# Review of a nanobody designed against 23S rRNA (Pseudouridine1915-N3)-methyltransferase

The target was 23S rRNA (Pseudouridine1915-N3)-methyltransferase from Clostridiaceae.

Target sequence: MNQNFEVRIIAVGKLKESYLREAEDKLSTLLRKKVKLTLWEVPDEKTKEGASEKEIEKVKTLEGKKMLKHFLPSGKIVAMDLRGKKLKSGEFKRMIKKFSEEETAVQFVIGGSLGLSEEILSMAHQKISFGEMTYPHQLFRIMLLEELVKIEDRV

Starting nanobody, numbered sequentially along the chain: QVQLVESGGGLVQAGGSLRLSCAASERISANYAMGWFRQAPGKEREFVAAISWLDGSTDYADSVKGRFTISRDNNKNTISLQMNSLKPEDTAVYYCAAMRQGTDVSDLDEIDHWGQGTQVTVSS

Every structure and every effect on binding described here was predicted by a model, and none was measured.

## 1. N31Q

Binder Asn31, in CDR1, hydrogen-bonded to target Asp25, Ser28 and Arg32. Once N31Q was made, the predicted interaction was undermined, so the starting design remained the reference, the best so far. The mutant could not be placed reliably. Glutamine keeps the amide, but its extra methylene probably carried that group past its partners.

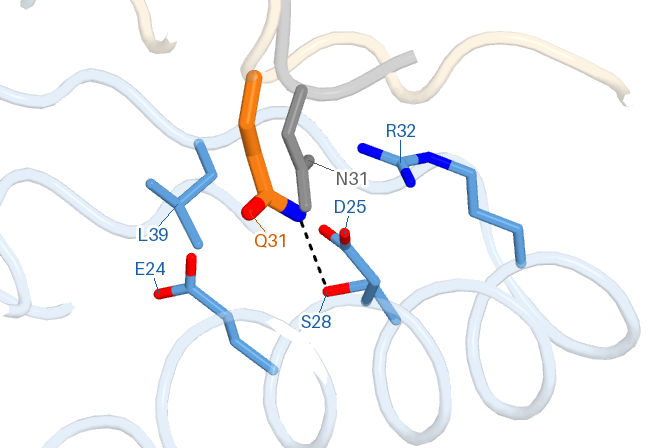
N31Q, with the old side chain gray, the new one orange, and target Glu24, Asp25, Ser28, Arg32 and Leu39 blue. Only one of the repeated predictions is pictured each time, with dashes for its possible hydrogen bonds; only those that persist from model to model count as bonds in the text.

## 2. R100N

Binder Arg100, in CDR3, formed salt bridges with target Glu24, Asp25 and Glu41, and lay against Glu41. Set against the reference, the R100N mutant was a weaker predicted binder and was dropped. No trustworthy binding mode emerged. Asparagine may have been too small to engage this acidic patch.

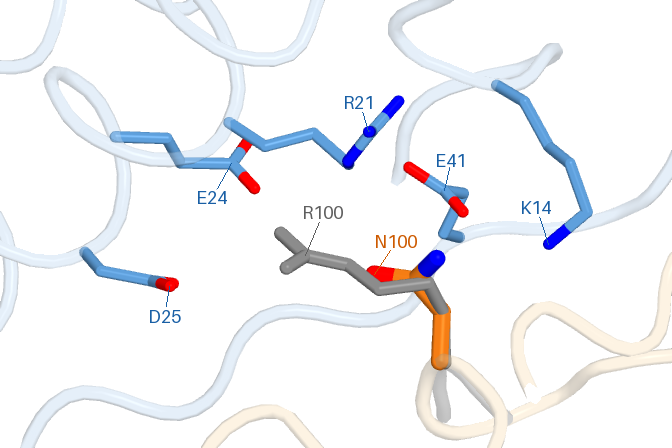
R100N laid onto the earlier design's pose, with target Lys14, Arg21, Glu24, Asp25 and Glu41.

## 3. S29N

Binder Ser29, in CDR1, rested against target Asp25 and hydrogen-bonded to it. Predicted binding strength for S29N seemed about level with the reference, which was kept. Asn29 retained the hydrogen bond without the packing, suggesting that either small polar residue could serve.

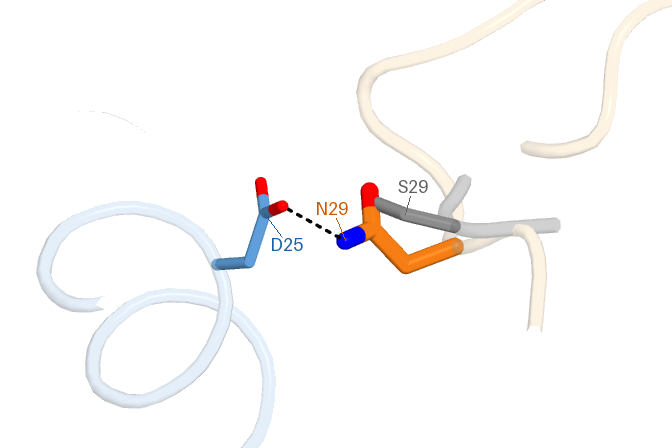
S29N beside target Asp25.

## 4. D104N

Binder Asp104, in CDR3, only grazed target Pro43. The D104N replacement did not appreciably alter computed affinity, and the reference stood. Asn104 was equally peripheral, so the charge here probably mattered little.

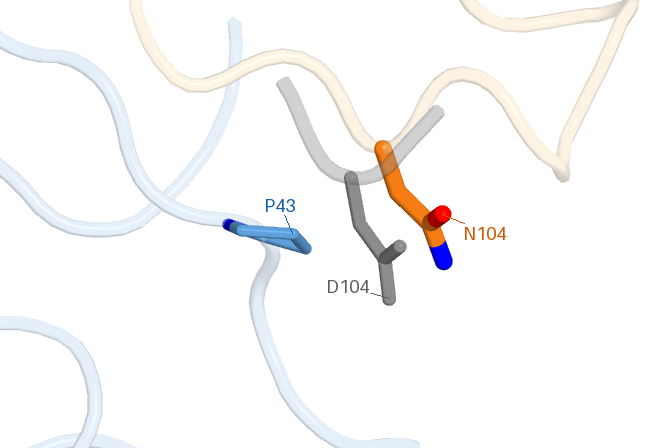
D104N with target Pro43.

## 5. E110Q

Binder Glu110, in CDR3, made a backbone hydrogen bond to target Lys14, leaned on Lys14 and Pro43, and sat near the negatively charged Asp44. The model indicated that E110Q strengthened the interface, and this mutant became the reference. Gln110 kept the backbone bond and the Pro43 contact. A neutral side chain of similar length likely relieved repulsion from target Asp44.

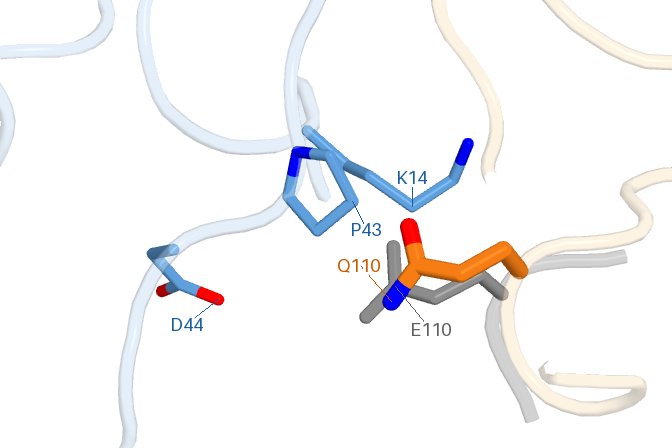
E110Q with target Lys14, Pro43 and Asp44.

## 6. D112L

Binder Asp112, in CDR3, formed a salt bridge with target Lys14. Under D112L, predicted affinity moved sharply downward, and Asp112 was retained. The model found no dependable pose. Leucine is branched like aspartate but cannot pair with a lysine's charge, which probably explained the loss.

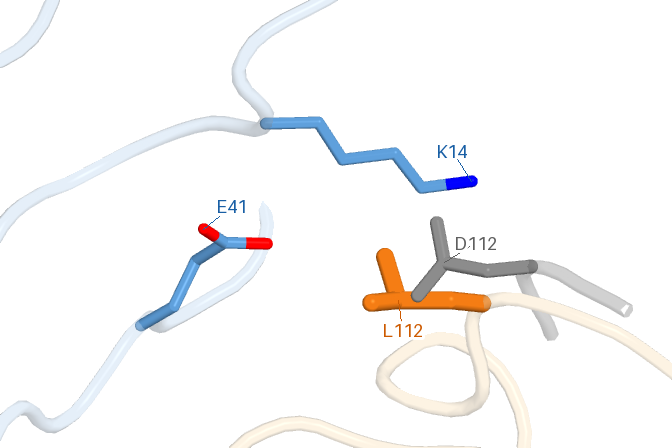
D112L with target Lys14 and Glu41.

## 7. R100H

In the current reference, binder Arg100 made salt bridges to target Glu24 and Asp25 and pressed against Glu41 and the similarly charged Arg21. Once R100H was made, the modelled interaction was strengthened, and the replacement was carried forward.

His100 hydrogen-bonded to target Glu24 and nestled against Leu39 and Glu41. Binder Asn31 lost its bond to target Asp25 but met Leu39, binder Tyr32 gained a hydrogen bond to target Arg21, and binder Leu54 reached target Arg32. The largely neutral ring plausibly avoided repulsion from Arg21 while filling space that asparagine could not.

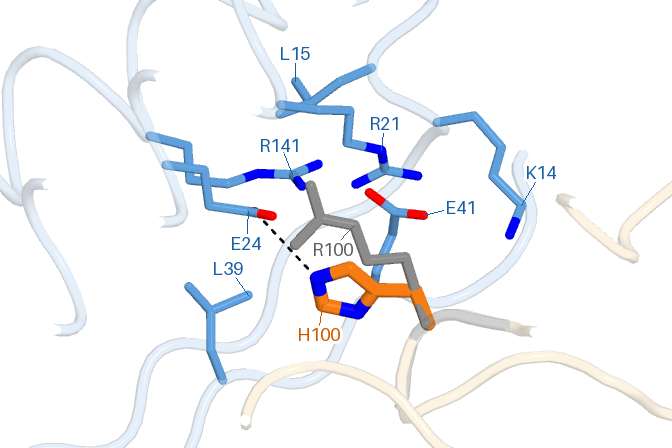
R100H amid target residues including Arg21, Glu24, Leu39 and Glu41.

## 8. Q101A and Q110D

In CDR3, binder Gln101 lay against target Trp40 and shared a backbone-to-backbone hydrogen bond with Glu41, while binder Gln110 contacted target Lys14 and Pro43. Set against the reference, the Q101A and Q110D mutant was predicted to be a roughly equivalent binder, and neither replacement was adopted.

Those contacts all survived. Asp110 added a salt bridge to target Lys14, while binder Asp112 came near the like charge of target Glu41. Being shorter than glutamate, Asp110 may have stayed clear of target Asp44, although the paired replacements could also have offset each other.

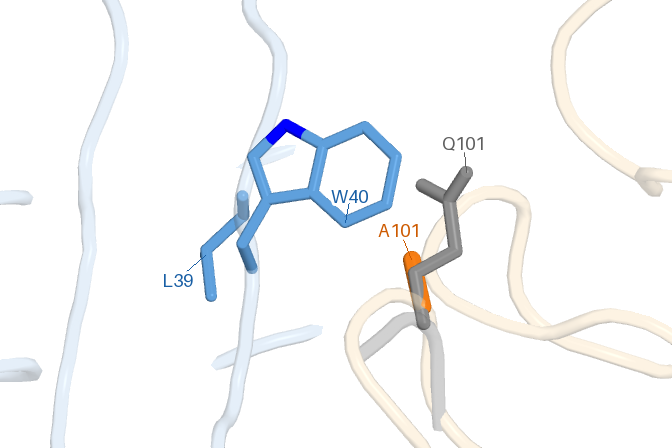
Q101A with target Leu39 and Trp40.

## 9. G102L

Binder Gly102, in CDR3, lightly brushed target Trp40, Glu41, Val42, Pro43 and His70. Computed binding strength for G102L seemed far lower than for the reference, so glycine stayed.

Leu102 merely skimmed target Trp40, and binder Thr103 settled against target Trp40 and His70. The backbone bonds from binder Gln101 to target Glu41 and from binder Gln110 to target Lys14 disappeared, as did binder Asn31's contact with target Leu39. The loop probably needed glycine's small size or flexibility to seat itself.

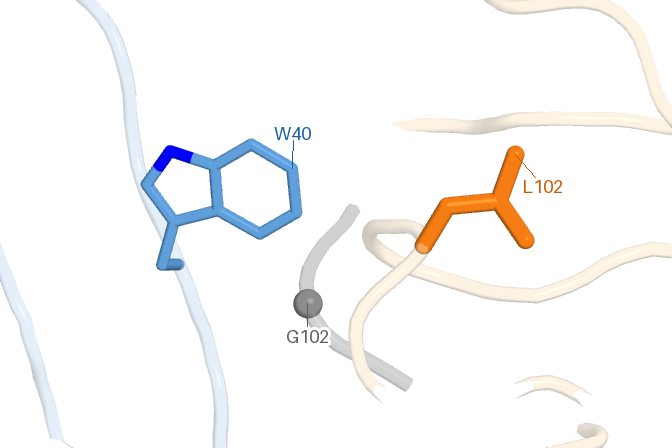
G102L near target Trp40, with the old binder laid onto the new pose.

## 10. A30L and D109N

Binder Ala30, in CDR1, touched target Arg32, whereas binder Asp109, in CDR3, had no lasting target contact. Together, A30L and D109N increased the binder's predicted affinity, and both entered the reference.

Leu30 still lay against target Arg32, Asn109 found no steady partner, and binder Tyr32 lost its bond to target Arg21. Leucine may have covered more of Arg32's aliphatic stem, or removing a charge from CDR3 may have helped. Neither replacement was tested alone.

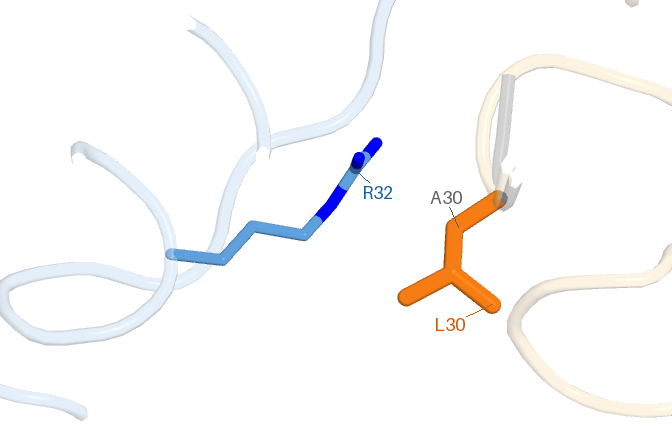
A30L beside target Arg32.

## 11. D112W

Binder Asp112 still paired with the charge of target Lys14. According to the model, D112W greatly weakened the interface, and it was discarded. Trp112 spread across target Lys14, Leu15, Lys16 and Arg21. The backbone bond to Lys14 passed from binder Gln110 to Asn109, and binder Asp104 moved against target Pro43. The added packing apparently could not make up for the lost salt bridge and shifted loop.

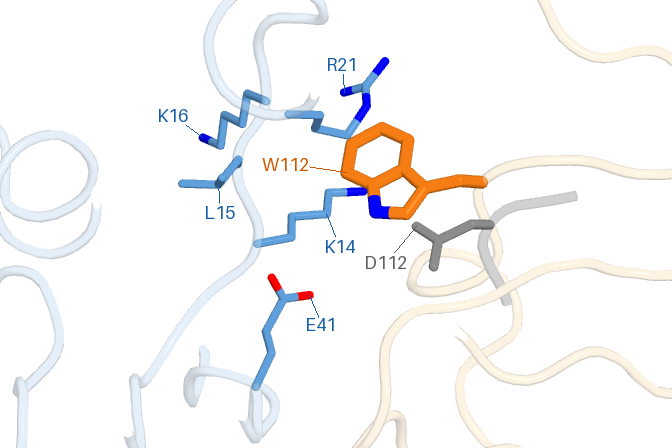
D112W with target Lys14, Leu15, Lys16, Arg21 and Glu41.

## 12. L30F

Binder Leu30 rested on target Arg32. Under L30F, expected affinity fell steeply, and leucine was kept. The complex could not be modelled with confidence, so no contacts explained the result. A rigid aromatic ring may have been too bulky beside the target helix.

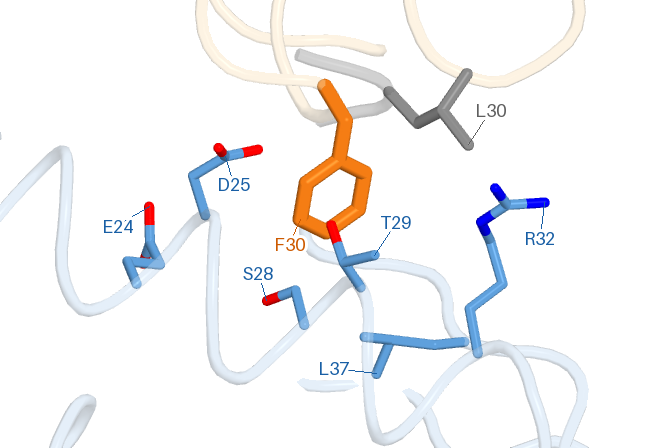
L30F with target Glu24, Asp25, Ser28, Thr29, Arg32 and Leu37.

## 13. D112S

This replacement put a small polar residue in place of binder Asp112, the salt-bridge partner of target Lys14. Once D112S was made, the predicted interaction was severely undermined, and the reference was unchanged. Ser112 held no stable contact. The Asp104, Asn109 and Gln110 shifts seen with D112W recurred, and binder Thr103 gained a backbone bond to target Glu41. Polarity without charge seemed insufficient here.

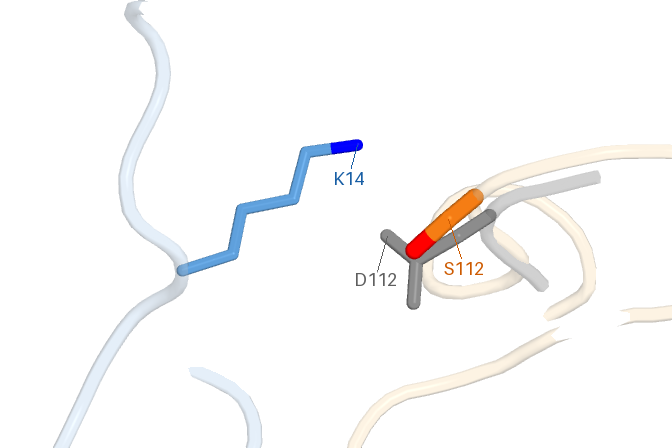
D112S with target Lys14.

## 14. Q101P

Binder Gln101 contacted target Trp40 and bonded to the backbone of Glu41. Compared with the reference, the Q101P mutant was a far weaker predicted binder and was set aside. Its placement on the target was uncertain. Alanine had preserved the backbone bond, so proline's missing amide hydrogen or constrained backbone was the likely cause.

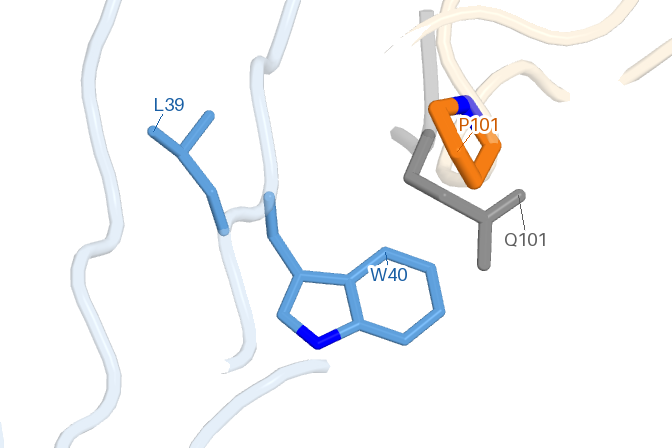
Q101P with target Leu39 and Trp40.

## 15. L30R and D112R

Binder Leu30 leaned on target Arg32, and binder Asp112 paired with target Lys14. With L30R and D112R, modelled binding strength seemed far lower than for the reference, and neither was kept. No convincing pose was found. Each arginine would have faced a positive target residue, making repulsion plausible, but their effects could not be separated.

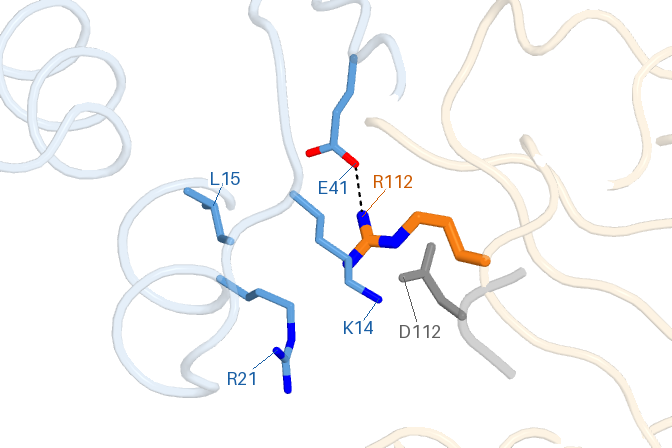
D112R with target Lys14, Leu15, Arg21 and Glu41.

## 16. H100R

Binder His100 hydrogen-bonded to target Glu24 and sat against Leu39 and Glu41. The H100R reversion decreased predicted affinity, so histidine remained. Arg100 formed salt bridges with target Glu24, Asp25 and Glu41 and pressed on Arg21 and Glu41. Target Asp25 regained its hydrogen bond with binder Asn31 but lost a salt bridge with binder Arg27. Arginine's charge pairing was probably outweighed by its closeness to target Arg21 and the contacts it displaced.

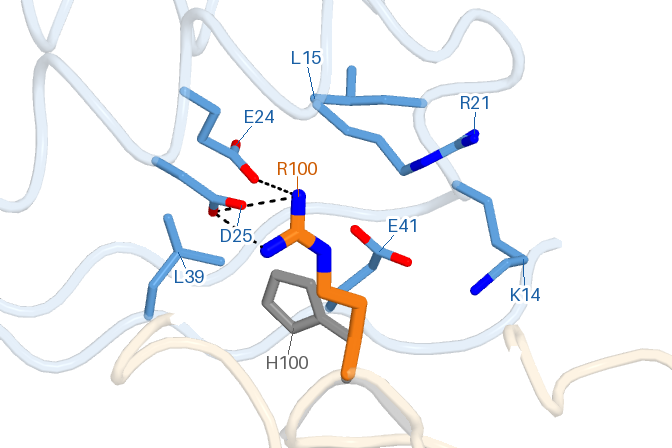
H100R amid target residues including Arg21, Glu24, Asp25, Leu39 and Glu41.

## The final design and what the predictions favored

The best design was mutant 10, carrying A30L, R100H, D109N and E110Q. It had a confidently modelled interface and was predicted to bind far better than the starting nanobody.

Final sequence: QVQLVESGGGLVQAGGSLRLSCAASERISLNYAMGWFRQAPGKEREFVAAISWLDGSTDYADSVKGRFTISRDNNKNTISLQMNSLKPEDTAVYYCAAMHQGTDVSDLNQIDHWGQGTQVTVSS

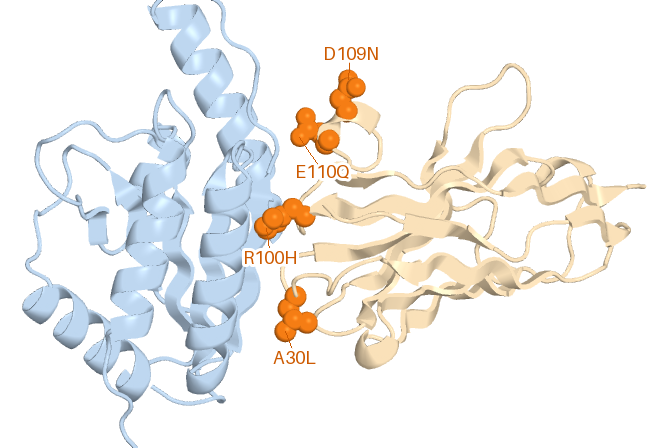
The final complex, with the target pale blue, the binder pale orange and side chains that differ from the start as orange spheres.

Along the target helix bearing Glu24, Asp25, Ser28 and Arg32, the predictions favored a closely fitted CDR1. Binder Arg27 and a small polar residue at 29 served target Asp25, while binder Asn31 hydrogen-bonded to target Glu24, Ser28 and Arg32. Binder Leu30, joined by Leu54 of CDR2, gave target Arg32 an aliphatic surface to rest on.

In CDR3, they favored histidine at 100, a backbone at 101 free to bond with the target strand at Glu41, and glycine at 102. Glutamine was preferred to glutamate at 110, near target Asp44, and aspartate at 112, paired with target Lys14, fared far better than every alternative tried.

The predictions argued against giving up that charge at 112, and against phenylalanine at 30, glutamine at 31, asparagine or arginine at 100, proline at 101 and bulk at 102. Extra packing or salt bridges did not by themselves make a better predicted binder.